Scientist: The target is a putative acetyltransferase, with this sequence: MKFAVTPEPWDAEDGARLRSMQRSELDARYGSDDHEPGSAPSAEDITVFLVARNHEGTAIACGALRRLDAASAEIKRMFVLPHHRGSGAATAVLRSLEAEAARLGLSELKLETGTAQPDAIRFYEREGYRLIDNFGPYEGEPLSVCYARSLV

The starting minibinder is: MTKLEKLVELLKENELTPYEKHQLAKILESGIESGDIEEALEKAVEYVEQAAEAAKKDDDNPQ

Colleague: All the structures and outcomes here are computed predictions, not measurements, and real binding may differ.

Scientist: The first step gives the binder tyrosine in place of Ala54. What happens?

Colleague: Predicted affinity is about the same. With either side chain at this site in helix 3, the binder has no reliable placement on the target, so there are no contacts to compare. The starting design remains the template, the best design so far, on which each step builds.

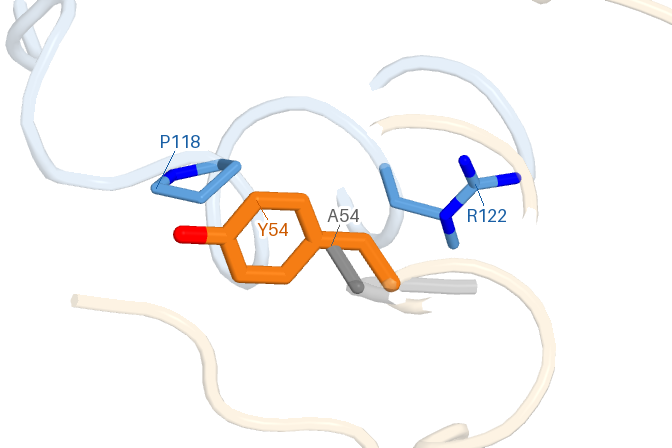
Tyrosine (orange) in place of the binder's Ala54 (gray), with target residues Pro118 and Arg122 in blue. Throughout, dashed lines are the polar contacts of just the one model drawn; the description keeps to bonds found in a majority of the models.

Scientist: What about serine in place of Pro18?

Colleague: The modelled interface improves greatly, and this becomes the template. The binder now takes a defined position, with Ser18 in helix 2 hydrogen bonding to the target's Glu125 through both backbone and side chain. Proline has neither a backbone NH nor a hydroxyl to offer a carboxylate, which probably explains the gain.

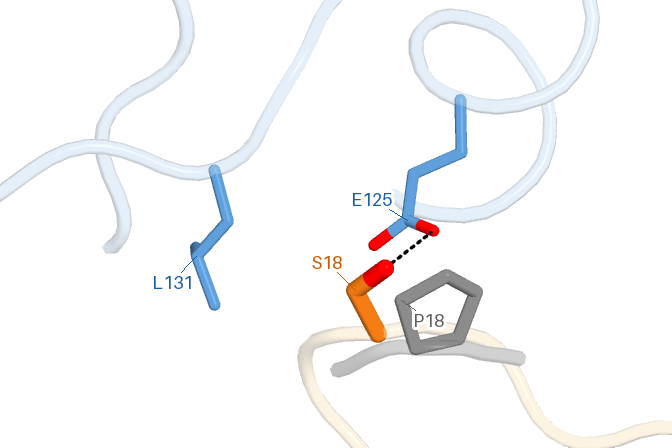
Serine in place of Pro18, with the target's Glu125 and Leu131.

Scientist: And valine in place of Ser18, with glutamate in place of Tyr19?

Colleague: That is expected to hurt badly, and the template stays. The binder no longer docks convincingly. Valine lacks the hydroxyl that bonded to the target's Glu125, while glutamate brings a like charge near it and removes the ring that lay against the target's Ile121, Leu131 and Val145. Either edit could be responsible.

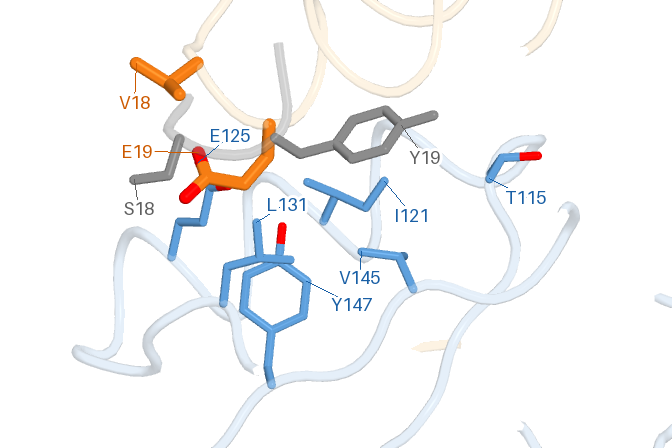
Valine in place of Ser18 and glutamate in place of Tyr19, with the target's Ile121, Glu125, Leu131 and Val145.

Scientist: How does tryptophan in place of Glu20 fare, alongside leucine in place of Asp60?

Colleague: Predicted affinity is far lower, so neither is kept. In the template, Glu20 in helix 2 only grazes the target's Arg122, while Asp60 in the binder's tail rests against the target's Gly86 and forms a salt bridge with its Arg126. With both acids replaced, the placement becomes uncertain, perhaps because hydrophobic side chains suit these arginines less well.

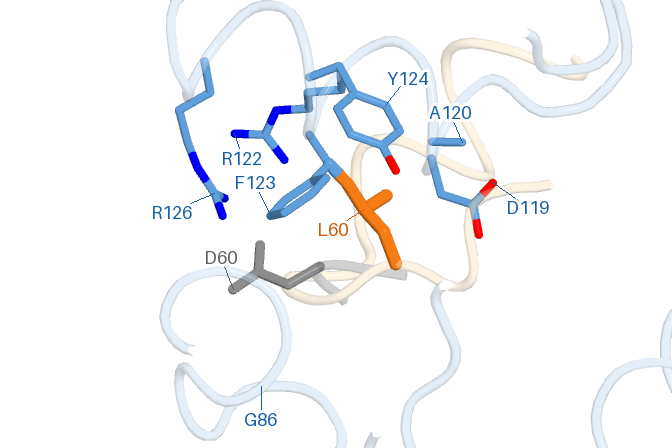
Leucine in place of Asp60, with target residues including Gly86, Phe123 and Arg126.

Scientist: Next is valine in place of His22 and valine in place of Ala54.

Colleague: This design is predicted to bind more tightly and becomes the template. Position 22 just brushes the target's Leu131 before and after. Ala54 had no consistent contact, but Val54 reaches the target's Pro118, and the binder's Gln63 gains packing and a hydrogen bond with the target's Gln22. The nonpolar contact with Pro118 is a plausible contributor, though the edits aren't separated.

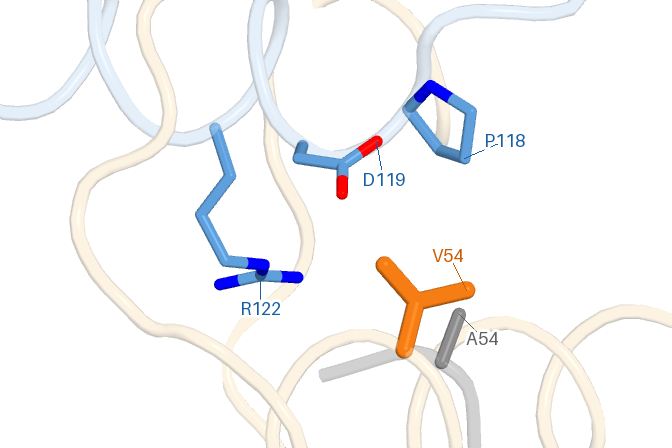
Valine in place of Ala54, with the target's Pro118, Asp119 and Arg122.

Scientist: What comes of tryptophan in place of Thr17 and tryptophan in place of Pro62?

Colleague: The modelled interface deteriorates sharply, and both are dropped. Thr17, in the loop before helix 2, lay against the target's Ile121, Arg122 and Glu125; tryptophan trades Ile121 for Arg126. In the tail, Pro62 nestled among the target's Met78, Phe79, Val80, Ala90 and Phe123, with a backbone hydrogen bond to its Tyr124. Trp62 still touches Met78 and Phe123 but loses that bond and the rest of the pocket, suggesting it is too bulky. The binder's Ser18 also loses its side-chain bond to the target's Glu125.

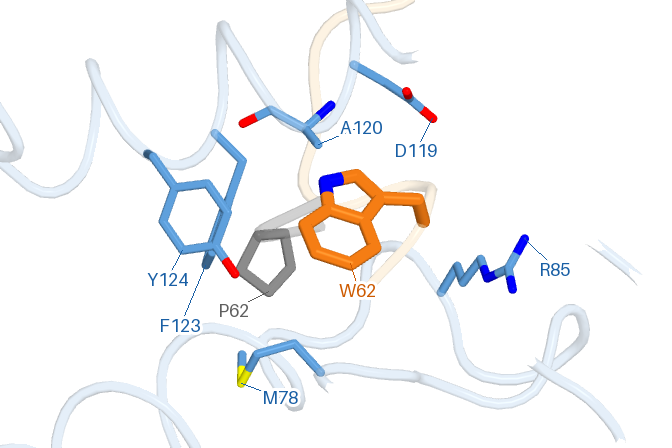
Tryptophan in place of Pro62, with the old binder overlaid on the new pose and the target's Met78, Phe123 and Tyr124.

Scientist: And asparagine in place of Thr17, with lysine in place of Val54?

Colleague: The binder is predicted to bind much more weakly, so the template holds. No dependable docking remains. Both old residues were compact and branched, packing on the target's helix between Pro118 and Glu125. Asparagine may fit less well, or lysine may be repelled by the target's Arg122.

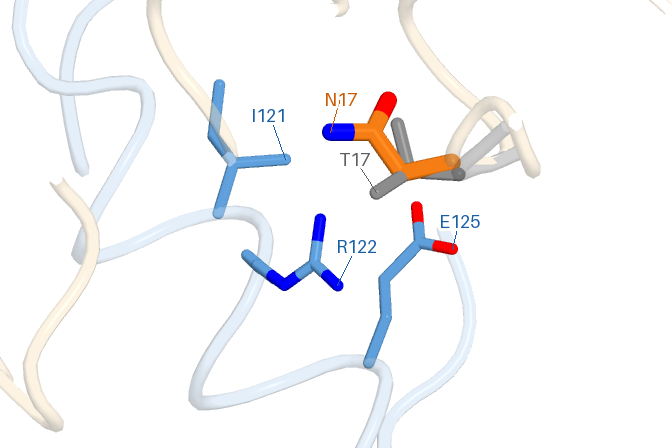
Asparagine in place of Thr17, with the target's Ile121, Arg122 and Glu125.

Scientist: What about lysine in place of Glu15 and aspartate in place of Pro62?

Colleague: Together they are expected to hurt greatly, and neither carries forward. Loop position 15 makes only glancing contact with the target's Arg122 either way. Asp62 leaves proline's pocket for a salt bridge with the target's Arg126, and the binder shifts. Its Asp58 loses its own bridge to that arginine, and its Asp59 parts from the target's Arg85 and Gly86. A charge probably suits that hydrophobic pocket poorly.

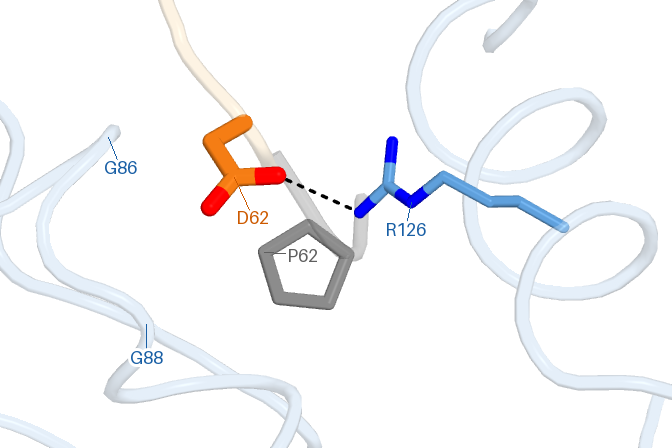
Aspartate in place of Pro62, with the old binder overlaid on the new pose and the target's Gly86, Gly88 and Arg126.

Scientist: How does methionine in place of Tyr19 do?

Colleague: Predicted affinity is much lower, so tyrosine stays. Methionine keeps the packing against the target's Ile121 and Val145 and the backbone bond to its Glu125. The binder's Gln63 stops packing against the target's Gln22, but the contacts hardly explain so large a drop.

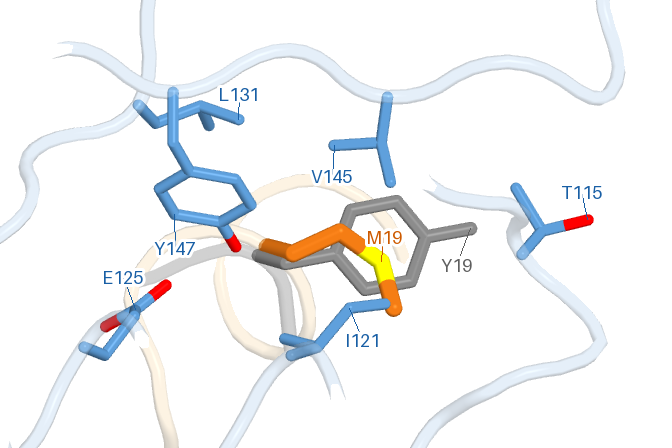
Methionine in place of Tyr19, with target residues including Ile121, Glu125 and Val145.

Scientist: Then threonine in place of Ser18, with serine in place of Asp58?

Colleague: The modelled interface improves, and both enter the template. Thr18 preserves serine's hydrogen bonds to the target's Glu125 and adds packing on its Leu131, presumably through the extra methyl group. Ser58 gives up the salt bridge with the target's Arg126 and only skims its Asp119 and Arg122. That bridge seems dispensable here, though neither edit can be credited alone.

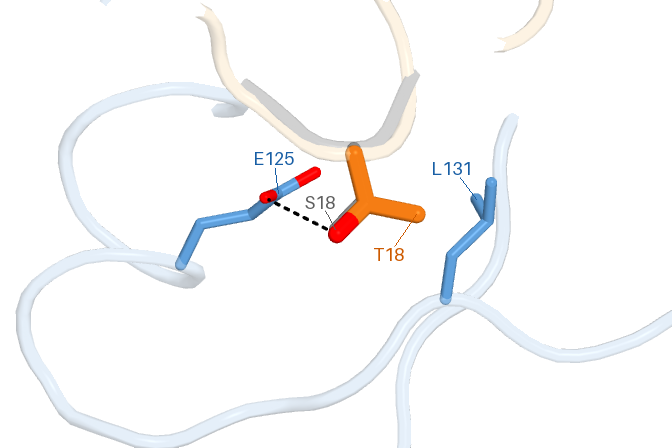
Threonine in place of Ser18, with the target's Glu125 and Leu131.

Scientist: What does valine in place of Tyr19 do?

Colleague: It is expected to hurt a great deal and is dropped. Valine still touches the target's Ile121 but loses its Val145 and the backbone bond to its Glu125. The binder's Asp60 also comes away from the target's Phe123. Valine may be too short to cover the surface that the ring spans.

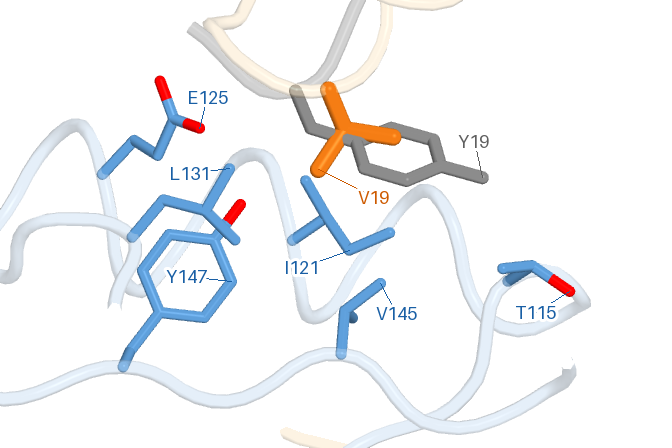
Valine in place of Tyr19, with target residues including Ile121, Glu125 and Val145.

Scientist: And tyrosine in place of Pro62?

Colleague: This binder is predicted to bind far more weakly, so proline stays. Tyrosine lies against the target's Asp119, Ala120 and Phe123, abandoning most of the pocket and the bond to its Tyr124. The binder's Asp59 and Asp60 lose their holds on the target's Gly86 and Phe123, respectively. Proline's compact, rigid ring likely both fits the pocket and shapes the tail.

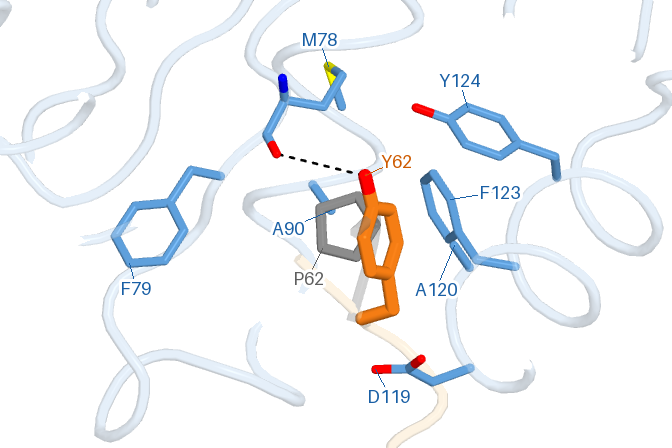
Tyrosine in place of Pro62, with target residues including Met78, Asp119, Phe123 and Tyr124.

Scientist: What about leucine in place of Tyr19?

Colleague: The modelled interface deteriorates markedly, and the template is unchanged. Leucine retains tyrosine's contacts with the target's Ile121, Val145 and Glu125. In the binder's tail, Asp60 leaves the target's Phe123, and Gln63 swaps a hydrogen bond with the target's Gln22 for one with its Gln117. The local contacts don't explain the loss, though tyrosine's flat ring may fit better than an aliphatic chain.

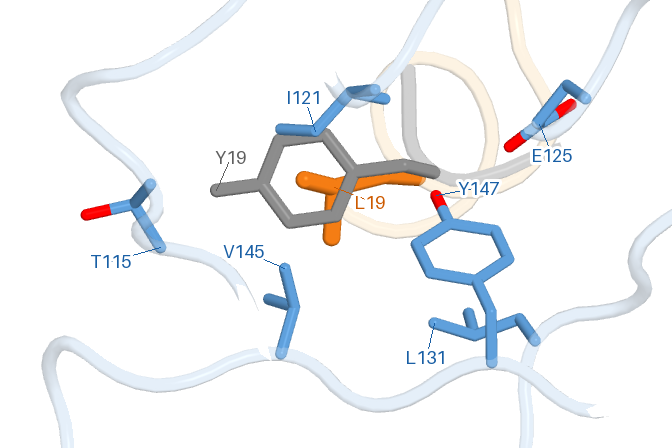
Leucine in place of Tyr19, with target residues including Ile121, Leu131 and Val145.

Scientist: How does valine in place of Thr17 fare?

Colleague: Predicted affinity is higher, making this the template. Valine has threonine's branched shape, with a methyl for the hydroxyl. It stays against the target's Arg122 and Glu125, though no longer its Ile121. The binder's Asn61 gains a hydrogen bond to the target's Asp119, and Gln63 makes the same swap as in the previous step. The cause of the gain isn't clear from the contacts at position 17.

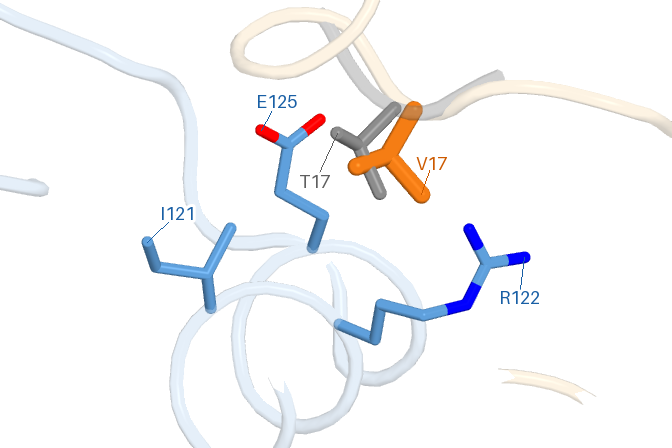
Valine in place of Thr17, with the target's Ile121, Arg122 and Glu125.

Scientist: And arginine in place of Thr18, with aspartate in place of Glu20?

Colleague: The pair is expected to hurt severely and isn't kept. Arg18 keeps the backbone bond to the target's Glu125 and forms a salt bridge with it, but loses threonine's packing on its Leu131. Asp20, like Glu20, packs and forms a salt bridge with the target's Arg122. The binder's Tyr47 gains a hydrogen bond to that arginine while its Glu15 loses one, and its Tyr19 moves from the target's Leu131 and Val145 toward Pro118. Displacing that ring may cost more than the new contacts return.

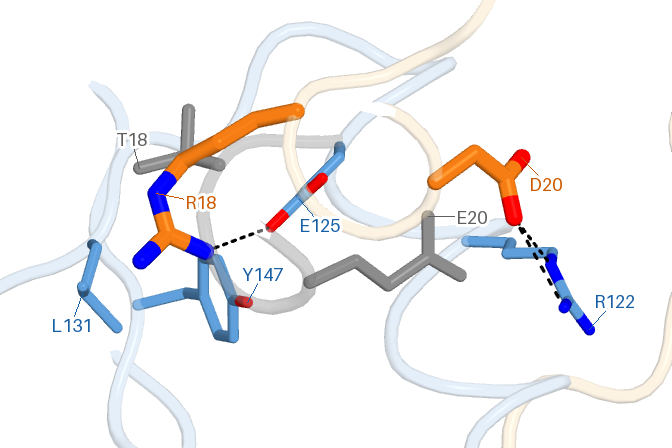
Arginine in place of Thr18 and aspartate in place of Glu20, with the target's Arg122, Glu125, Leu131 and Tyr147.

Scientist: What about aspartate in place of Glu20 by itself?

Colleague: Predicted affinity is far lower, so glutamate stays. Here Asp20 has no lasting contact with the target's Arg122, and the binder's Glu15 again loses its backbone bond to it. The charge is the same, so length probably matters: aspartate can reach the arginine, as in the previous step, but perhaps not while preserving the neighbouring bond.

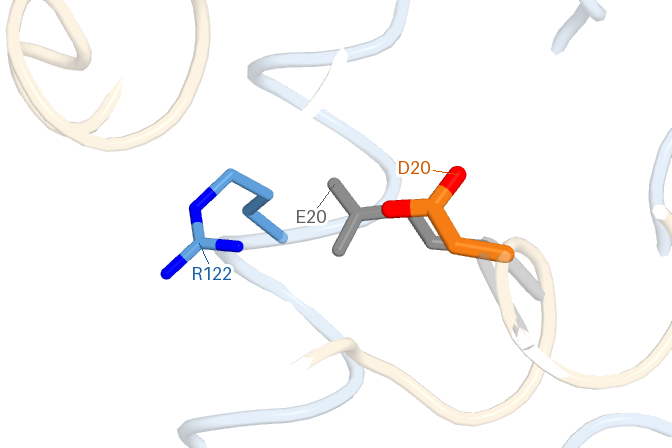
Aspartate in place of Glu20, with the target's Arg122.

Scientist: Which design comes out best overall?

Colleague: The one with valine in place of Thr17, threonine in place of Pro18, valine in place of both His22 and Ala54, and serine in place of Asp58. It is predicted to bind far more tightly than the start, with a confidently modelled interface.

Its sequence is: MTKLEKLVELLKENELVTYEKVQLAKILESGIESGDIEEALEKAVEYVEQAAEVAKKSDDNPQ

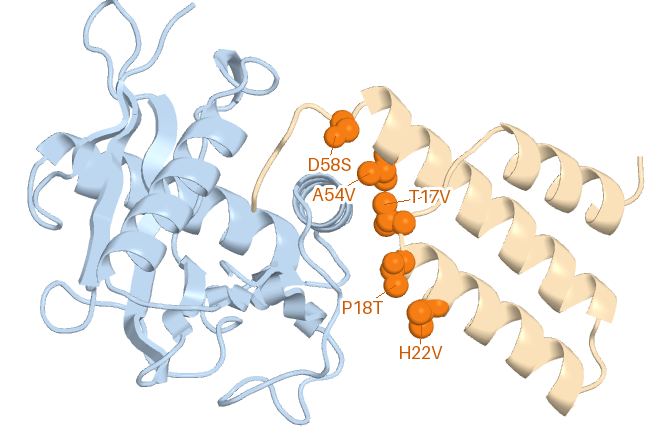
The final complex, with the target pale blue, the binder pale orange and side chains that differ from the start as orange spheres.

Scientist: So what does this target want from a binder?

Colleague: The predictions favor a small hydroxyl side chain at binder position 18, bonding along with its backbone to the target's Glu125. Around it, they favor tyrosine at 19 over the target's Ile121, Leu131 and Val145, with valine at 17 and glutamate at 20 against its Arg122. Valine at 54 adds packing on the target's Pro118, though its own contribution isn't isolated.

In the binder's tail, they favor proline at 62 in the hydrophobic pocket of the target's Met78, Val80, Ala90 and Phe123. Beside it, the binder's Asp59, Asp60 and Asn61 make polar contacts with the target's Gly86, Arg126 and Asp119, respectively.

They weigh against proline at 18, aliphatic replacements at 19, a shorter acid at 20 and a large aromatic at 62. Arginine at 18 and aspartate at 62 also look unfavorable despite their new salt bridges, though each appears only alongside another edit.